The starting design is a helical minibinder of 63 residues, set against a response regulator from Spirulina subsalsa, possibly a single domain of that protein. All structures and outcomes here are computed predictions, and none has been tested by experiment.

Target sequence: MSQVLIIDQSPSFRQKLASLLQSCNCSVVEAEDGLEAQVKFAEHLPDLVITDTIVPSLNGYQFCTWLRNHPHWNQVPVVFCSNRNTEFDRMWGLKKGANAYVVKSAMSQELPPILAILLRSGMQVKQVA

Starting binder: MTKREEVLEKLKEAREKVKGKSEEAQKIYLSNLEVIEEMLDMMDDDDFEFVKKFLDKLLKELS

In silico complex, binder last:
Amino acid sequence: MSQVLIIDQSPSFRQKLASLLQSCNCSVVEAEDGLEAQVKFAEHLPDLVITDTIVPSLNGYQFCTWLRNHPHWNQVPVVFCSNRNTEFDRMWGLKKGANAYVVKSAMSQELPPILAILLRSGMQVKQVA
Amino acid sequence: MTKREEVLEKLKEAREKVKGKSEEAQKIYLSNLEVIEEMLDMMDDDDFEFVKKFLDKLLKELS
């Protein structure tokens, strides 16, 4: 069973996302800010991260950069899941090394196929349509 | 002029050009400009170069 770290400051959104992930046979670790997320990542070593773009202390973009600069964790898939839906947000997320960008309003439709691709062993997934 | 200052100048120019567009187009362009403005303080020089290219694309579209 794959383990997913979710990073979002909203408890109600984390519950909604966790329920979706459980329906995809994923276990969930939760964090409400970027600093907590770093600690929990090191403790749990999740297979994938889903993060909002803006969270307290260390935002989602900075968290992604931290992973990409890590000698052992630089290939862990990162998906942004955010209410922000600008072209810039999407391009910026990709520049920072994220594997996909999903708008929260579309997550029920878009996230399951993305997870299937990103959690498959041996797949390269920098371009998820 | 610093790379940050170059980005700020392009943001100002883009905001002026957006005023001449339809209400729907204004929403789209202004949303992008606002995100960039919110993130300026966390950008390094490579980030500013990326943003300048993005803004140059927007300015061409707004022309």

The binder lays its second and third helices against the target helix that carries Glu87, Phe88, Met91 and Trp92. From helix 2, Asn32 hydrogen-bonds to the target backbone, Val35 and Ile36 lean on Phe88, and Met39 reaches Tyr61 and Trp92. From helix 3, Phe50, Val51 and Phe54 cover the same hydrophobic face. Salt bridges ring the patch: binder Glu38 to target Arg84, Asp47 to Lys95 and Lys96, and Lys57 to Glu87.

## Mutant 1: N32E

Predicted affinity with N32E is a large improvement over the starting design. Like the asparagine, Glu32 packs on target Thr86 and hydrogen-bonds to the backbone of Glu87 and Phe88, and it now packs on Glu87 too. These residues open a target helix, where free backbone NH groups probably welcome a carboxylate. That seems to outweigh having both Glu32 and binder Glu61 near the like charge of Glu87. The mutant becomes the running best.

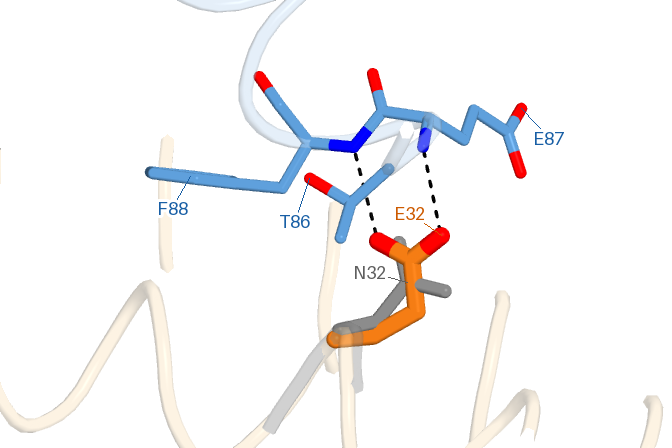
N32E beside target Thr86, Glu87 and Phe88, with the old side chain gray, the new one orange and target residues blue. Dashes in these pictures mark polar contacts in a single prediction; the text counts only contacts that most of the models share.

## Mutant 2: I36A

Here we examine I36A, and predicted binding is greatly diminished. Alanine still touches target Phe88 from helix 2, as isoleucine does, but a lone methyl presumably covers too little of the ring. Ile36 stays.

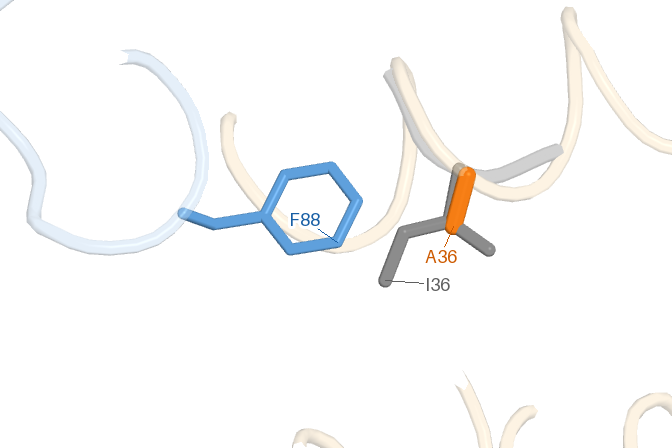
I36A and target Phe88, with the old binder laid onto the new pose.

## Mutant 3: E38Q

What E38Q does is lower the modelled affinity sharply. The salt bridge to target Arg84 goes, and Gln38 finds no lasting partner. Small gains elsewhere, including a backbone hydrogen bond between binder Ser31 and Arg84, do not compensate. Since the two side chains are nearly the same size, the charge is probably what counts, and we keep Glu38.

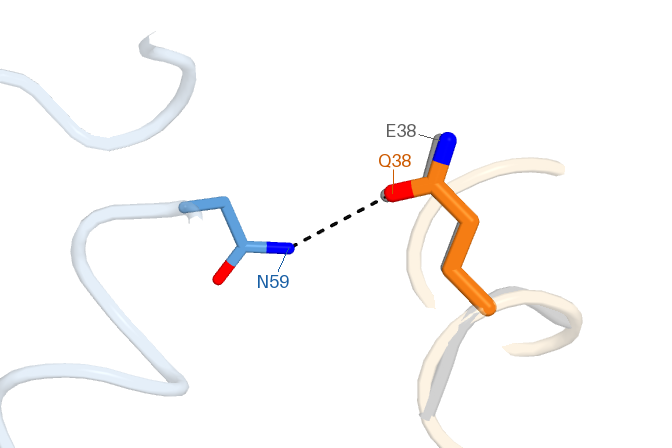
E38Q with target Asn59, the old binder laid onto the new pose.

## Mutant 4: V35E

Following V35E, predicted affinity falls far below the running best. Val35, on helix 2, packs on target Arg84 and Phe88. Glutamate forms a salt bridge with Arg84 and touches Thr86, but it leaves Phe88 and presses against Asp89. Crowding two carboxylates together likely costs more than the bridge returns. The substitution is dropped.

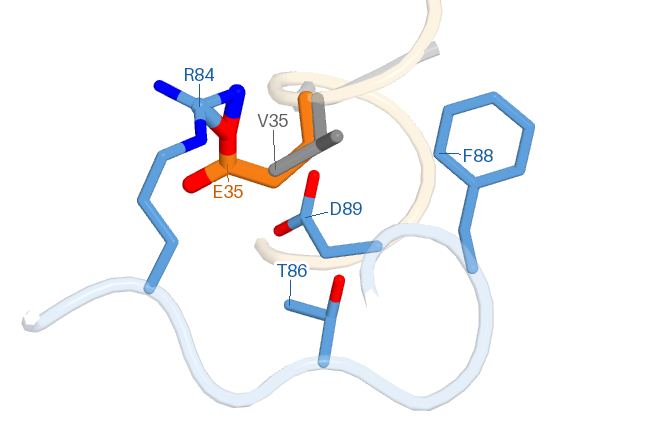
V35E among target Arg84, Thr86, Phe88 and Asp89.

## Mutant 5: F50Y

F50Y marks a decline from the running best in computed affinity. From helix 3, tyrosine keeps the contacts with target Met91, Trp92 and Lys95 but loses Phe88. The hydroxyl may sit poorly in such greasy surroundings, though the contacts do not settle the cause. Phe50 is retained.

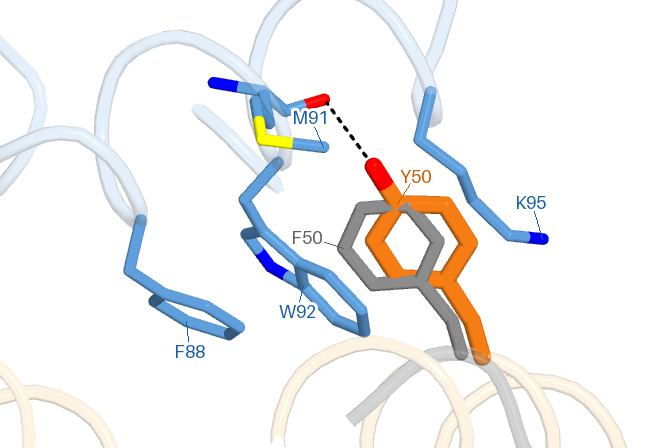
F50Y against target Phe88, Met91, Trp92 and Lys95.

## Mutant 6: V35A

Turning to V35A, predicted binding is enhanced. Ala35 gives up valine's packing on target Arg84 and Phe88 for a backbone hydrogen bond with Arg84 and a contact with Thr86. Binder Met39 also reaches target Ile54, and binder Glu61 is no longer close to Glu87. A small, neutral side chain may let helix 2 settle more comfortably than valine or glutamate does. The running best is now N32E+V35A.

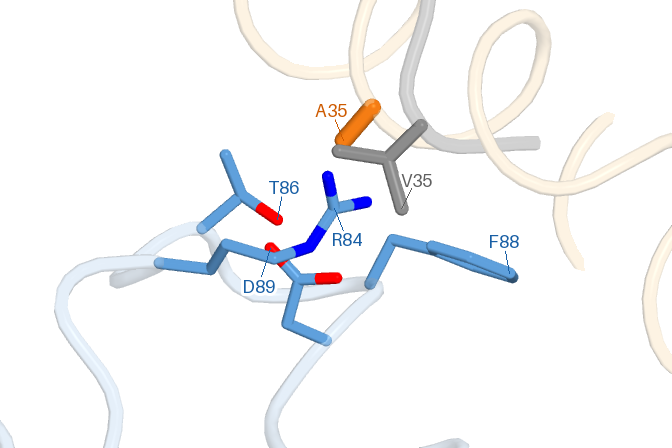
V35A with target Arg84, Thr86, Phe88 and Asp89.

## Mutant 7: S31A

S31A keeps the expected affinity about where it is. Serine and alanine both just graze target Thr86 from helix 2, so the hydroxyl appears to contribute little. Ser31 stays.

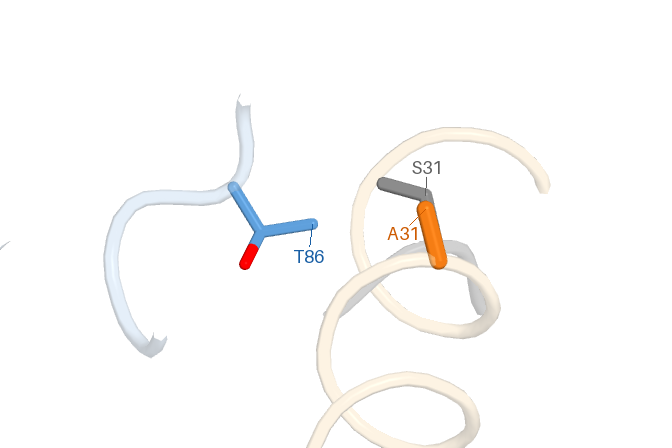
S31A next to target Thr86.

## Mutant 8: M39Q

With M39Q, predicted affinity increases over the running best. Methionine packs on target Ile54, Tyr61, Arg84 and Trp92, while glutamine keeps only the two aromatics. Elsewhere, binder Asp46 gains a salt bridge to Lys95, Ala35 shifts from Thr86 to Phe88, and Phe50 loses Phe88. A polar tip may suit this end of helix 2, or the small rearrangement may be what helps. We carry N32E+V35A+M39Q forward.

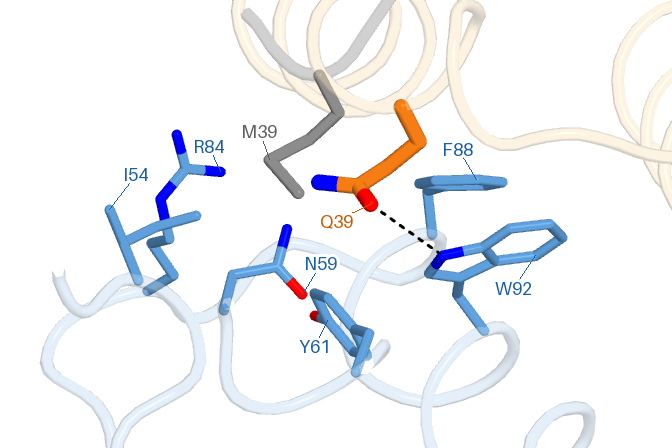
M39Q amid target Ile54, Asn59, Tyr61, Arg84, Phe88 and Trp92.

## Mutant 9: E32S

E32S brings a steep decline from the running best in predicted affinity. Serine only brushes target Thr86, Glu87 and Phe88, and both backbone hydrogen bonds vanish. It is apparently too short to reach the start of the target helix, and relief from the like charge is no recompense. Glu32 remains.

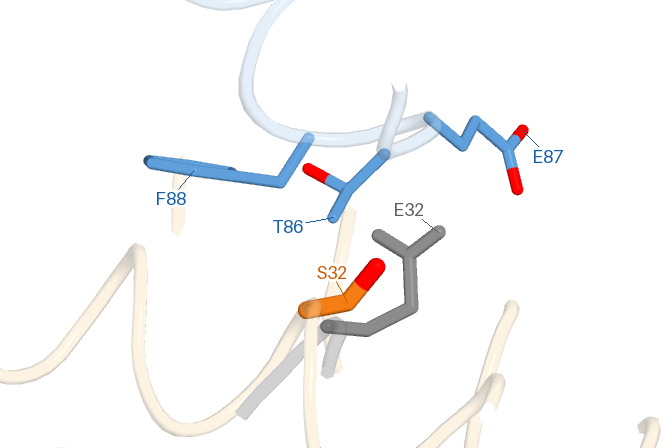
E32S facing target Thr86, Glu87 and Phe88.

## Mutant 10: M42Y

Next is M42Y, which leaves modelled binding essentially unaffected. In the loop between helices 2 and 3, either side chain rests on target Gln62, and the ring finds no further partner. We keep Met42.

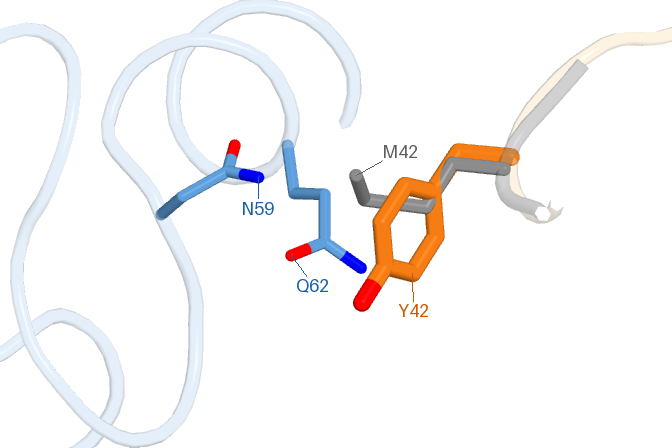
M42Y near target Asn59 and Gln62.

## Mutant 11: I36V

The effect of I36V is to hold predicted affinity roughly level. Valine packs on target Phe88 just as isoleucine does. Set beside the alanine result, this suggests that a branched hydrophobic group is enough and the extra carbon is dispensable. Ile36 stays in the running best.

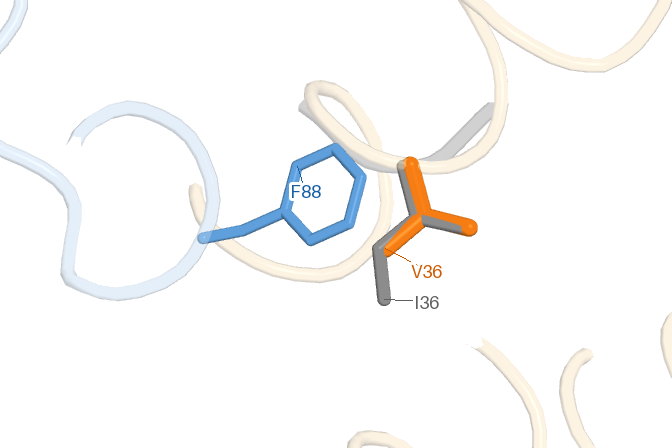
I36V against target Phe88.

## Mutant 12: S31F

Computed affinity after S31F is about that of the running best. For all its size, phenylalanine skims target Thr86 no more than serine does, so it probably faces solvent. The substitution is not kept.

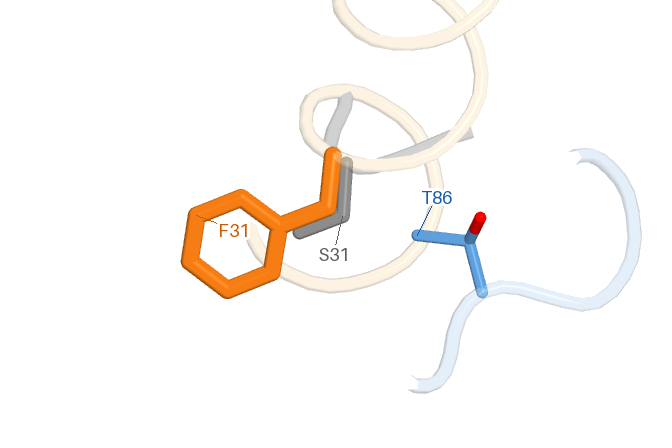
S31F alongside target Thr86.

## Mutant 13: E32H

For E32H the prediction is a large drop in affinity from the running best. Histidine still packs on target Thr86 and hydrogen-bonds to the Glu87 backbone, but loses the bond to Phe88 and the packing on Glu87. Asparagine makes both bonds and still trails glutamate, so reach and negative charge probably both matter. Glu32 is kept.

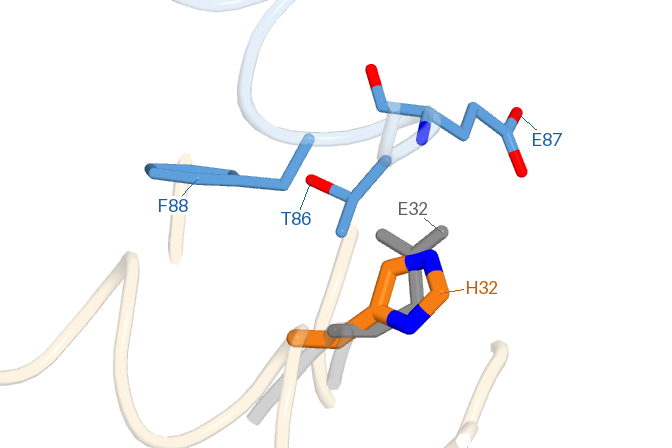
E32H at target Thr86, Glu87 and Phe88.

## Mutant 14: F50R

When we look at F50R, predicted binding is diminished. Arginine keeps target Met91 and Lys95, loses Trp92, and brings a positive charge close to Lys95. Together with tyrosine, it suggests that this site prefers a wholly nonpolar side chain. Phe50 stays.

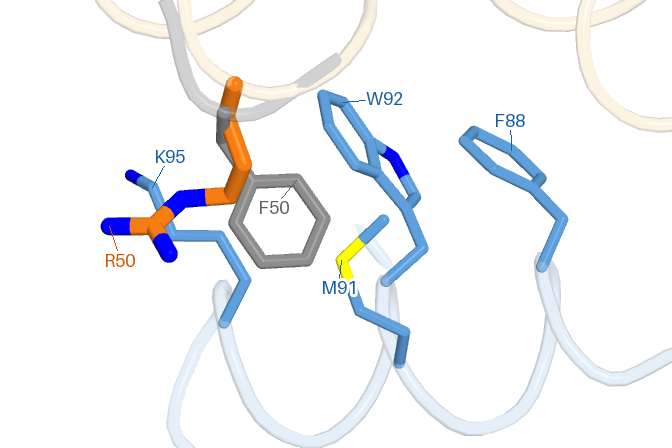
F50R with target Phe88, Met91, Trp92 and Lys95.

## Mutant 15: Q39E

Q39E leaves the expected affinity much the same. Glutamate preserves the packing on target Tyr61 and Trp92 and adds hydrogen bonds to Asn59 and Trp92. The cost of stripping water from a charged group may cancel those gains. Gln39 is retained.

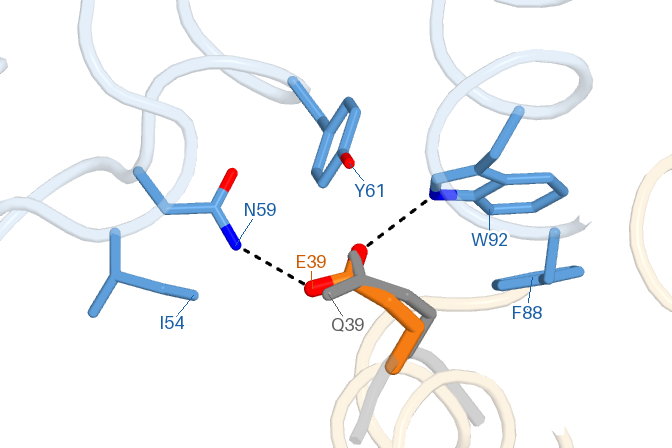
Q39E among target Ile54, Asn59, Tyr61, Phe88 and Trp92.

## Mutant 16: S31V

Following S31V, predicted affinity is maintained near the running best. Valine packs properly on target Thr86, where serine hardly reaches, but this peripheral contact seems to be worth little. Ser31 stays.

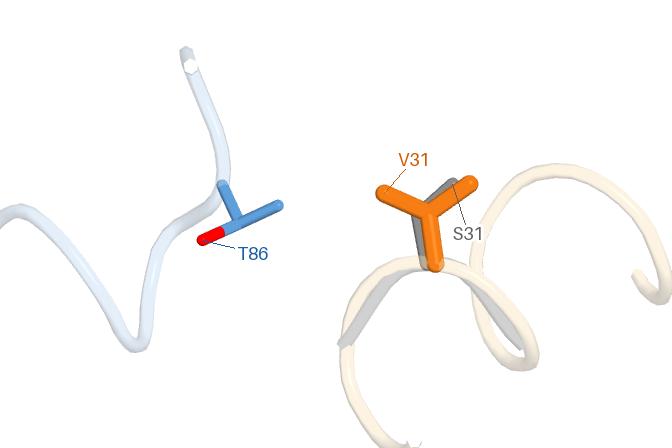
S31V beside target Thr86.

## The final design and what the target wants

The best design overall is N32E+V35A+M39Q. It is predicted to bind far better than the start, and its interface is modelled with confidence.

Final binder: MTKREEVLEKLKEAREKVKGKSEEAQKIYLSELEAIEEQLDMMDDDDFEFVKKFLDKLLKELS

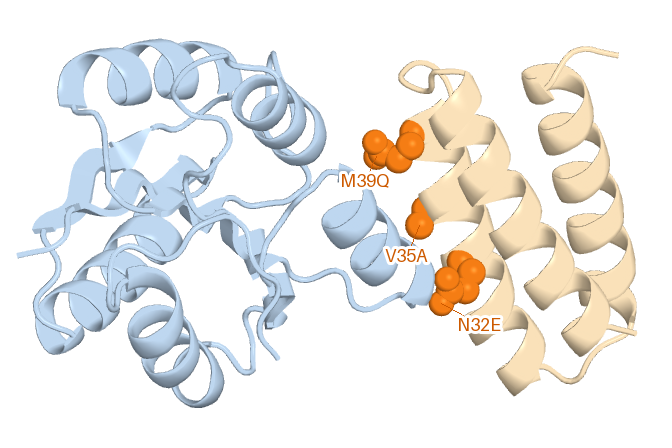
The whole final complex, with the target pale blue, the binder pale orange and the side chains that differ from the start as orange spheres.

The predictions favor a hydrophobic core over target Phe88, Met91 and Trp92. Binder position 36 needs a branched side chain, isoleucine or valine, and position 50 does better with phenylalanine than with tyrosine or arginine. Val51, Phe54 and Met43 complete this cover, and Asp46, Asp47 and Lys57 supply salt bridges around it, though none of these was varied.

They also favor two well-placed glutamates on helix 2: Glu32 against the backbone of target Glu87 and Phe88, and Glu38 paired with Arg84. Between them, position 35 does best small and neutral. Position 39 takes glutamine or glutamate against target Tyr61 and Trp92, while positions 31 and 42 are indifferent to the substitutions tried.

The things to avoid, on these predictions, are replacing either glutamate with a shorter or uncharged residue, trimming position 36 to alanine, and putting an acid at 35 beside target Asp89 or a base at 50 beside Lys95.